Researcher: The target is an Smr/MutS family protein from Ruminococcus, possibly just one domain of it.

Target sequence: MSSGIIEIDLKGMRTEEAKEAIDQQLSRMSGSDYRLRVFHGLDKGINIRDMIYDEYTYGQHPRIIRVEHGWNGGITELVLKDY

Starting antibody Fv: VH: QVQLVQSGAEVKKPGSSVKVSCKASGGSSSDYRYSWVRQAPGQGLEWMGWITPNSGRTNYAQKFQGRVIITADESSNTAYMELNSLKSEDTAVYYCAKGAYYYDSSGGDYEWLLDDIWGQGTMVTVSS VL: DIVLTQTPLSLPVSLGDQASISCRSSQSSLNRNGHNGIHWYLQKPGQSPKLLIYKTSNRDSGVPDRFSGSGSGTDFTLKISRVEAEDLGVYFCSQLGRRSRQTFGAGTKLELK

A model of the two together, with the target as the first chain:
């Protein structure tokens, strides 16, 4: 809450469920939150990573300014603000 | 290392359908996104759609929405493009091409985009 | 879908000339977030397209430094500082839009005078 980074674990989800979970989480994030960190995993989680790049880049979500890879291939970051 | 081999040329009548295959060899194809791109004689490139075989997710250009169906068989490393309700203006060479993530070296994000691995092309001629 | 407008459609040159090709995108708001750029491809006669520049200004592996890309917003440029015979062909710009849908420009034919 106070860090401005929100984490969610979506490992094992279908891509449709993962998208709904991300949208729901984004709708709950405050104006002080600047980053949503998504743990999706490597194997089946690659489908979630690919969906995130398809749906949250290119100005498709008003609160997301870019998508970045995380510190490993099982993590993807949705950036809401730059500091 | 990956090669894309497409099915042979086809001659079709207006109103019929065509299904072109694209088989990947020389590496794993399950991690790739495939696009279908066509080029009418003497014309430019026209992107039709993509598929991610491991999830079955697709997206199509607006022009082809409702007429194109892109599928993949992960077990045979083969993607397919079916174009329905053919018209004479659908006469073109149809390519499959591999997409990959290209990484911005400055540390930003990356995008799916077509790289240098394209099939040989499949000529589809639509004539009465 | 995005519309990409290339100019000129034909660019006659002498070897050694500088060449400049423009690409204008119909979707400026997507490009302003810094994650969408223009990609440039060269299609030589009888060949499939080859990637030259990705994300506006990044040269693909093996692409000579006489090729440079620049631009922002809706306006993008590919420049060739000294045209060589191997550079002749049709140049396409490309951009990804919503849901990773792709668009190509109509092409610019770089040809000898």
């Amino acid at each position: 809450m106070s860090s401005g980074i929100i984490e969610i674990d979506l490992k094992g989800m279908r891509t449709e469920e993962a998208k709904e979970a991300i949208d729901q989480q984004l709708s709950r994030m405050s104006g002080s939150d600047y980053r949503l960190r998504v743990f999706h995993g490597l194997d089946k989680g690659i489908n979630i990573r690919d969906m995130i790049y398809d749906e949250y880049t290119y100005g498709q979500h008003p609160r997301i300014i870019r998508v970045e890879h995380g510190w490993n291939g099982g993590i993807t970051e949705l950036v809401l603000k730059d500091y | 290392q990956v090669q894309l081999v497409q099915s042979g040329a086809e001659v079709k009548k207006p109103g019929s359908s065509v299904k072109v295959s694209c088989k990947a060899s020389g590496g794993s194809s399950s991690d790739y996104r495939y696009s279908w791109v066509r080029q009418a004689p003497g014309q430019g490139l026209e992107w039709m759609g993509w598929i991610t075989p491991n999830s079955g997710r697709t997206n199509y250009a607006q022009k082809f929405q409702g007429r194109v169906i892109i599928t993949a068989d992960e077990s045979s490393n083969t993607a397919y493009m079916e174009l329905n309700s053919l018209k004479s203006e659908d006469t073109a060479v149809y390519y499959c091409a591999k997409g990959a993530y290209y990484y911005d070296s400055s540390g930003g994000d990356y995008e799916w985009l077509l790289d240098d691995i394209w099939g040989q092309g499949t000529m589809v001629t639509v004539s009465s | 879908d995005i519309v990409l407008t290339q100019t000129p459609l034909s660019l006659p040159v002498s070897l050694g000339d500088q060449a400049s090709i423009s690409c204008r995108s119909s979707q400026s708001s997507l490009n302003r977030n810094g994650h969408n750029g223009i990609h440039w491809y060269l299609q030589k006669p009888g060949q499939s397209p080859k990637l030259l520049i990705y994300k506006t200004s990044n040269r693909d592996s093996g692409v000579p430094d006489r090729f440079s890309g620049s631009g922002s917003g809706t306006d993008f440029t590919l420049k060739i500082s000294r045209v060589e015979a191997e550079d002749l062909g049709v140049y396409f710009c490309s951009q990804l839009g919503r849901r990773s849908r792709q668009t190509f420009g109509a092409g610019t034919k770089l040809e000898l005078k």

Modeller: Every structure and outcome here is a computed prediction, and none is a measurement.

Researcher: Numbering sequentially along each chain, what does heavy-chain T52S with light-chain R99V/S100R do? T52 grazes target D50, and S100 hydrogen-bonds to target D54. R99 makes a salt bridge with target E55 and backbone hydrogen bonds with D54 and Q60.

Modeller: Predicted affinity decreases sharply, and the variant has no dependable placement on the target. Valine cannot keep the salt bridge, which may matter, but the three swaps can't be separated.

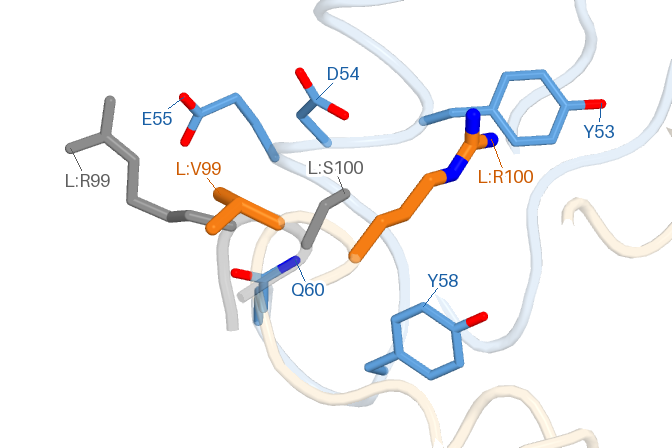
Light-chain R99V/S100R near target D54, E55 and Q60, with old side chains gray, new ones orange and target residues blue. Dashes in these pictures mark polar contacts in a single prediction; the description keeps to bonds found in a majority of the models.

Researcher: What about heavy-chain Y103L with light-chain N33W/N36A? Y103 rests against target H69, N33 brushes target I65, and N36 lies against target Y58.

Modeller: That ranks far lower than the start, and its position is too uncertain to read contacts from. Shrinking two contact residues and enlarging a third could each contribute.

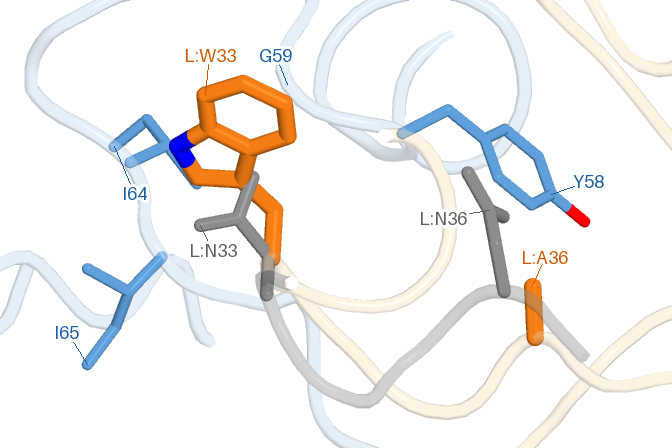
Light-chain N33W/N36A with target Y58, G59, I64 and I65.

Researcher: And light-chain N33Y alone, at that faint CDR-L1 contact with target I65?

Modeller: The modelled interaction gets weaker, and no clear binding arrangement emerges. Since tryptophan also appears in a lower-ranked variant, I suspect this spot suits a small polar side chain better than a ring.

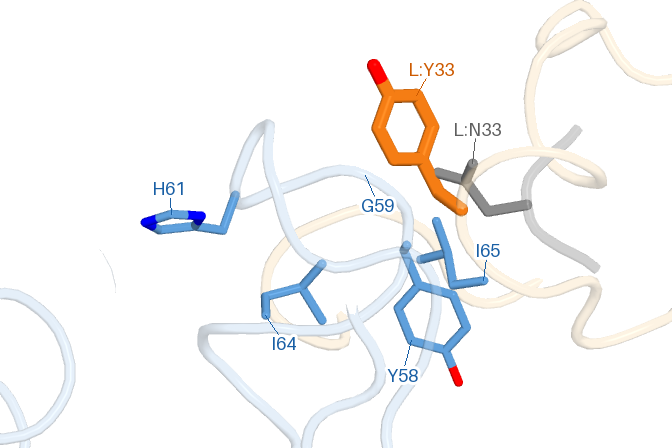
Light-chain N33Y with target Y58, H61, I64 and I65.

Researcher: Next is heavy-chain S55H with light-chain L30Q/H35W. S55 sits against target N47, L30 against target Y58, and H35 just reaches target V67.

Modeller: It ranks lower, with the docking unresolved. Glutamine may be a poorer partner than leucine for the tyrosine ring, but either of the other swaps could be responsible.

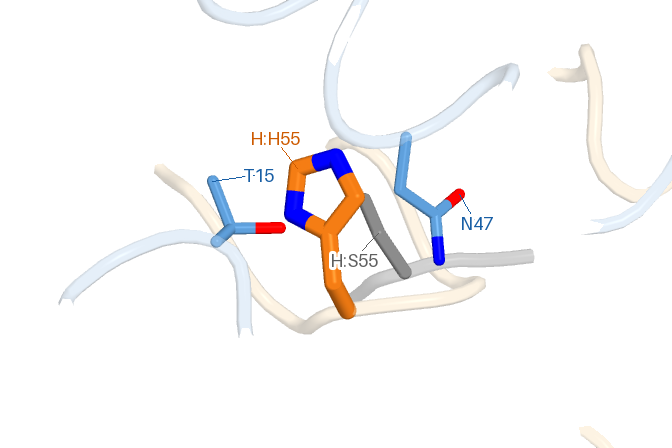
Heavy-chain S55H beside target T15 and N47.

Researcher: Suppose the only swap is heavy-chain S55T, in CDR-H2 against target N47.

Modeller: Predicted affinity decreases a great deal, and no reliable contacts explain why. Threonine keeps the hydroxyl but branches right beside the backbone, which this loop may accommodate poorly.

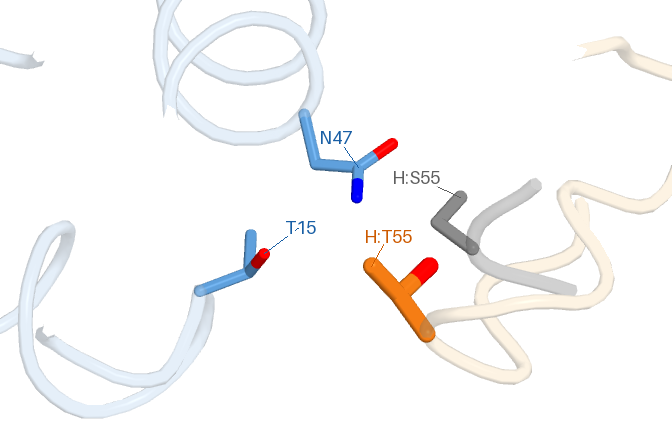
Heavy-chain S55T beside target T15 and N47.

Researcher: How does heavy-chain Y101G with light-chain L30F/G97E fare? Y101, in CDR-H3, lies against target R49 and Y53 and hydrogen-bonds to D50. L30 contacts target Y58, which G97 only skims.

Modeller: The modelled interaction gets much weaker, and the antibody finds no settled position. Stripping a ring from the target's helix is a plausible cause, though the light-chain swaps may share the blame.

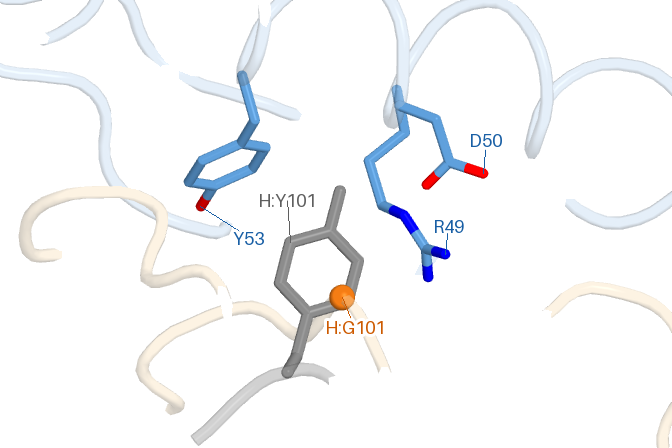
Heavy-chain Y101G, overlaid on the earlier pose, with target R49, D50 and Y53.

Researcher: What happens with light-chain R32K? That CDR-L1 arginine has no consistent contact with the target.

Modeller: Predicted affinity increases, and this becomes the running best. The lysine grazes target I65, while heavy-chain R57 gains a contact with target T15. The charge is unchanged, and these small differences don't really explain the improvement.

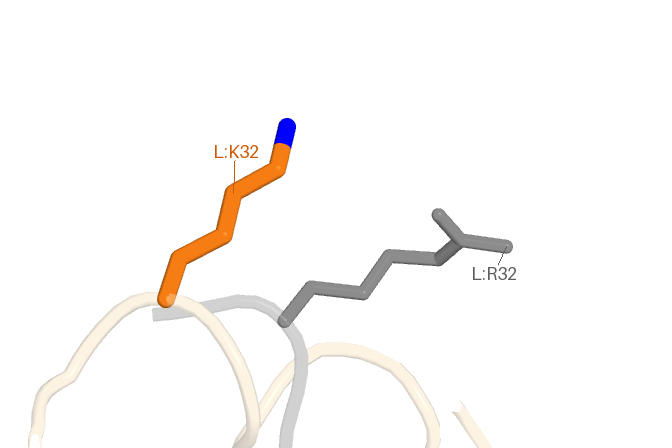
Light-chain R32K, with the old binder overlaid on the new pose and no target residue close enough to draw.

Researcher: On that background, take heavy-chain S55E with light-chain R98A/S100A. S55 touches target N47. R98 lies against target Q60 and hydrogen-bonds to the G59 backbone, and S100 hydrogen-bonds to target D54.

Modeller: This ranks higher, so all three swaps join the running best. The glutamate contacts target T15 and N47 and hydrogen-bonds to both the side chain and backbone of T15. Light-chain A98 nestles against target Y58 and Q60, and A100 only brushes D54.

Nearby, heavy-chain N54 gains a hydrogen bond to target N47, and light-chain R99 gains one to Q60. Light-chain L96 trades packing on target Y58 for a backbone hydrogen bond. Heavy-chain D31 loses a salt bridge with target R49, and heavy-chain R57 loses its T15 contact. Glutamate's reach and ability to accept hydrogen bonds may help, but no swap can take the credit alone.

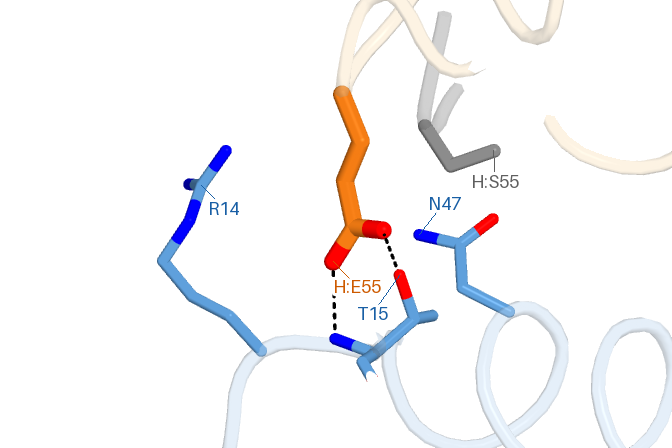
Heavy-chain S55E with target R14, T15 and N47.

Researcher: What of heavy-chain G108T, where the CDR-H3 glycine skims target H69?

Modeller: The modelled interaction gets weaker. Threonine still only skims H69. Heavy-chain Y110 gains a hydrogen bond to target D50, but heavy-chain D109 loses its hydrogen bond and packing with target Y53, and light-chain L96 loses its bond to Y58. Glycine may permit a loop shape that positions its neighbour.

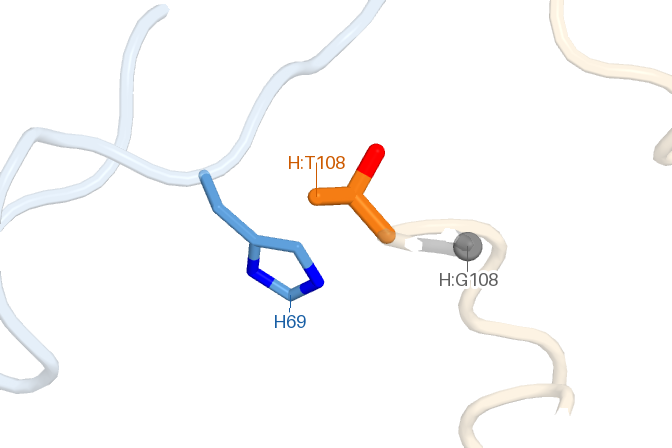
Heavy-chain G108T beside target H69.

Researcher: And heavy-chain Y101W? In the running best, the tyrosine lies across target D50, Y53 and D54 and hydrogen-bonds to D54.

Modeller: Predicted affinity increases, and tryptophan is carried forward. It packs against target D50 and Y53 and keeps a hydrogen bond to D54, although light-chain L30 loses contact with target Y58. The broader ring probably covers the helix better while still offering a hydrogen-bond donor. That would also fit the result for the glycine variant.

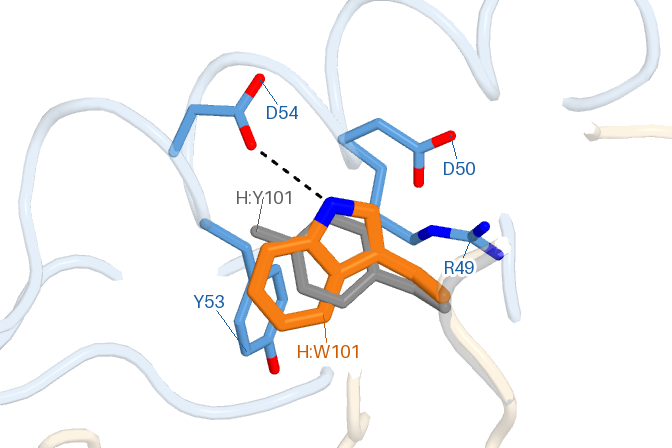
Heavy-chain Y101W with target R49, D50, Y53 and D54.

Researcher: Now consider heavy-chain E55L/R57N with light-chain G97Y. Heavy-chain E55 contacts target R14 and hydrogen-bonds to T15. R57 lies along target M51 and forms a salt bridge with D54, while G97 grazes target Y58.

Modeller: It ranks far below the running best, without a trustworthy placement. Leucine cannot make the glutamate's hydrogen bonds, asparagine lacks the arginine's charge, and tyrosine adds bulk. Any of these could hurt.

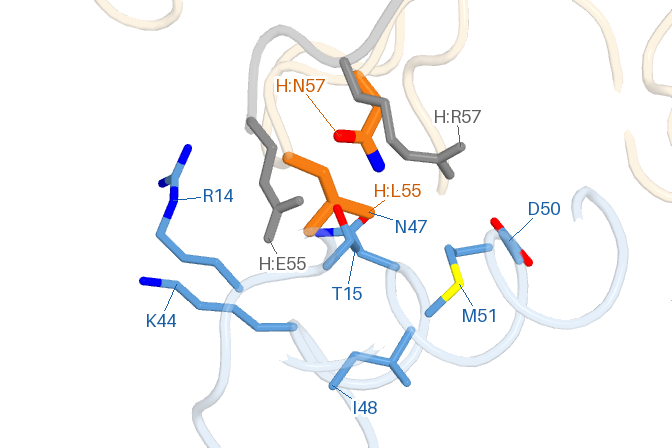
Heavy-chain E55L/R57N, overlaid on the earlier pose, with target R14, T15, N47 and M51.

Researcher: What about heavy-chain R57Y by itself, at that contact with target M51 and D54?

Modeller: The modelled interaction gets far weaker, and the docking is again uncertain. Tyrosine could lie against methionine, but like asparagine it cannot form a salt bridge. I infer that this position needs a long, positively charged side chain.

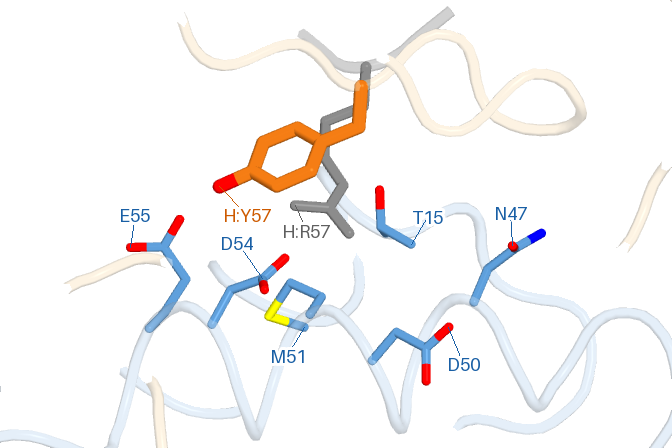
Heavy-chain R57Y, overlaid on the earlier pose, with target M51, D54 and E55.

Researcher: How about light-chain R99N? This CDR-L3 arginine packs against target D54, E55 and Q60. It has a salt bridge to E55, a hydrogen bond to Q60 and a backbone-to-backbone bond with D54.

Modeller: Predicted affinity decreases steeply, and the antibody shifts on the target. Asparagine makes only glancing contact with target D54, E55 and Y58. Light-chain N33 loses its packing with target T57 and R66, and light-chain L96 its bond to Y58. A short, neutral side chain apparently cannot anchor the loop at this acidic patch.

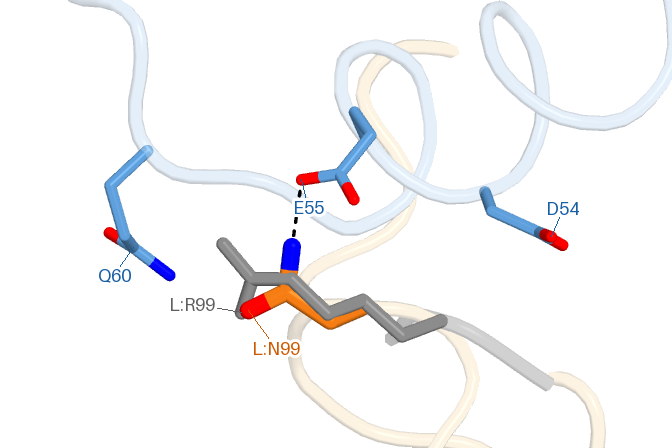
Light-chain R99N with target D54, E55 and Q60.

Researcher: Then take heavy-chain R33Q with light-chain L96E/G97A. R33, in CDR-H1, forms a salt bridge with target D54. L96 has its backbone hydrogen bond to target Y58, and G97 brushes that same tyrosine.

Modeller: That ranks much lower, with no credible arrangement to inspect. Removing a positive charge and adding a negative one probably suits this acidic surface badly, though the individual effects are unknown.

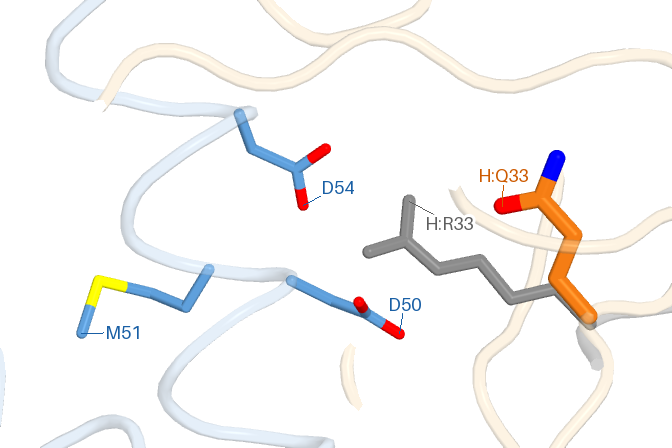
Heavy-chain R33Q, overlaid on the earlier pose, with target D50, M51 and D54.

Researcher: What does light-chain R99G do, replacing the arginine that engages target D54, E55 and Q60?

Modeller: The modelled interaction gets weaker. Glycine just grazes target D54, Y58 and Q60. Light-chain L96 and A100 gain packing with target Y58 and D54 respectively. However, heavy-chain E55 loses its bond to the target T15 backbone, heavy-chain W101 its bond to D54, and heavy-chain Y103 its contact with H69. Valine, asparagine and glycine all lack arginine's reach and charge, which seem to steady the wider interface.

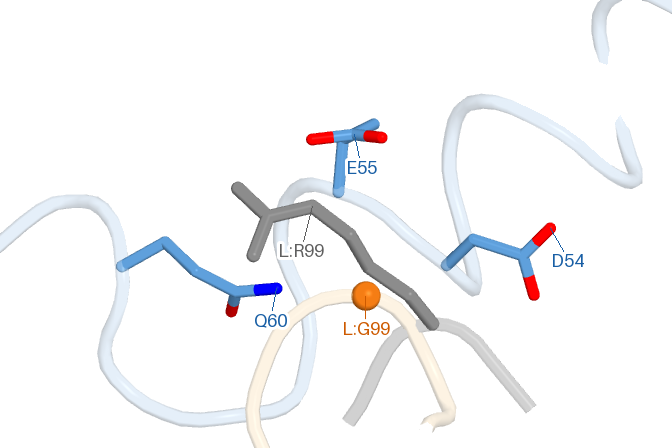
Light-chain R99G with target D54, E55 and Q60.

Researcher: And heavy-chain D31Y? In the running best, that CDR-H1 aspartate has only a faint contact with target I46.

Modeller: There is a large decrease in predicted affinity. The tyrosine finds no lasting partner, and light-chain R99 loses its hydrogen bond and packing with target Q60. The contacts don't reveal how the swap causes that loss on the other chain.

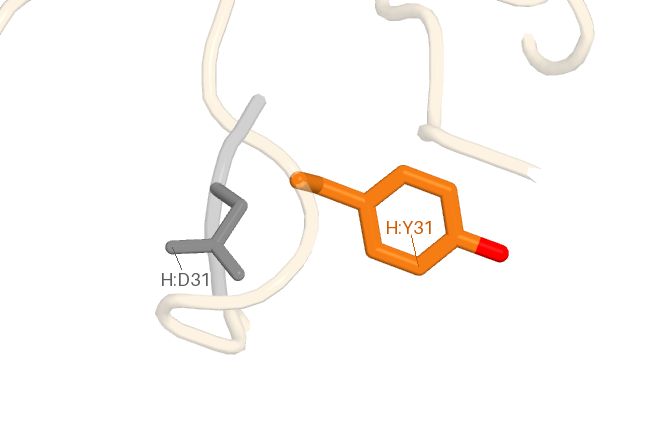
Heavy-chain D31Y, with the old binder overlaid on the new pose and no target residue close enough to draw.

Researcher: What about heavy-chain D109T? The CDR-H3 aspartate rests against target Y53 and hydrogen-bonds to it.

Modeller: It ranks lower. Threonine touches target Y53, V67, E68 and H69 only lightly, although heavy-chain G108 gains a backbone-to-backbone bond with H69. A carboxylate is probably the better partner for the tyrosine hydroxyl, and the same bond disappears with heavy-chain G108T.

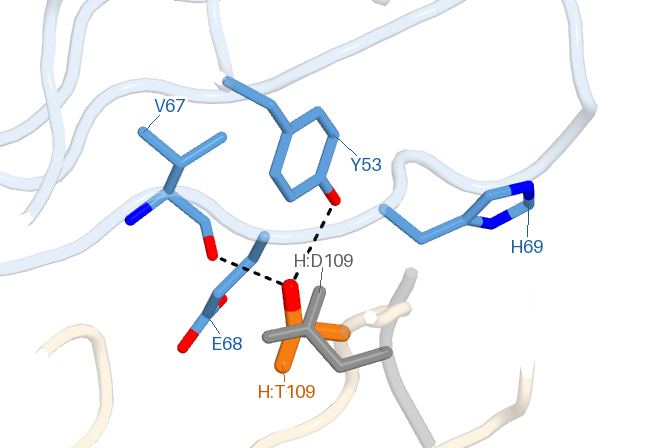
Heavy-chain D109T with target Y53, V67, E68 and H69.

Researcher: How does light-chain H35W do on its own? The CDR-L1 histidine now skims target Y58.

Modeller: Predicted affinity decreases greatly. Tryptophan makes no stable contact, and hydrogen bonds vanish from heavy-chain D109 to target Y53, light-chain L96 to Y58, and light-chain R99 to Q60. Its bulk may disturb neighbouring loops, consistent with the earlier variant containing this swap.

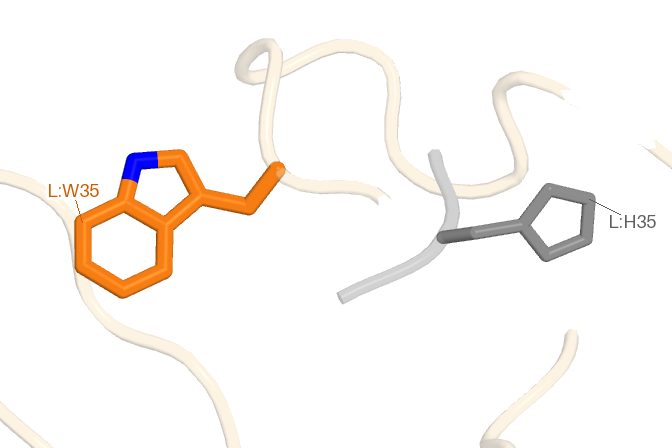
Light-chain H35W, with the old binder overlaid on the new pose and no target residue close enough to draw.

Researcher: Which design comes out best overall?

Modeller: The one with heavy-chain S55E/Y101W and light-chain R32K/R98A/S100A. It ranks far higher than the start, and its predicted interface carries moderate confidence.

Final sequence: VH: QVQLVQSGAEVKKPGSSVKVSCKASGGSSSDYRYSWVRQAPGQGLEWMGWITPNEGRTNYAQKFQGRVIITADESSNTAYMELNSLKSEDTAVYYCAKGAWYYDSSGGDYEWLLDDIWGQGTMVTVSS VL: DIVLTQTPLSLPVSLGDQASISCRSSQSSLNKNGHNGIHWYLQKPGQSPKLLIYKTSNRDSGVPDRFSGSGSGTDFTLKISRVEAEDLGVYFCSQLGARARQTFGAGTKLELK

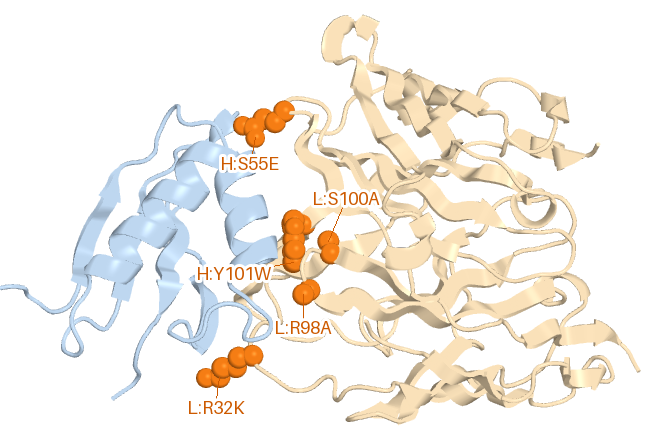
The whole final complex, with the target pale blue, the binder pale orange and side chains that differ from the start as orange spheres.

Researcher: So what does this target want from a binder?

Modeller: The predictions favor positive charge facing the acidic helix, with heavy-chain R33 and R57 at target D54 and light-chain R99 at target E55. Single swaps support the latter two arginines most directly.

They also favor a broad aromatic ring with a hydrogen-bond donor at heavy-chain 101, over target D50 and Y53. Beside it, heavy-chain D109 accepts a hydrogen bond from target Y53, supported by a flexible G108, while heavy-chain Y103 and Y110 cover target H69. At the edges, heavy-chain E55 bonds to target T15, light-chain N33 bonds to the target V67 backbone, and alanines fit at light-chain 98 and 100. The glutamate and alanines are supported only as a group, and the benefit of light-chain K32, close to the like-charged target R66, remains unexplained.

The predictions argue against neutral replacements for the anchoring arginines, threonine at heavy-chain 55, 108 or 109, and large rings at lightly touching positions such as heavy-chain 31 and light-chain 33 and 35. Here, a faint contact does not imply room for more bulk.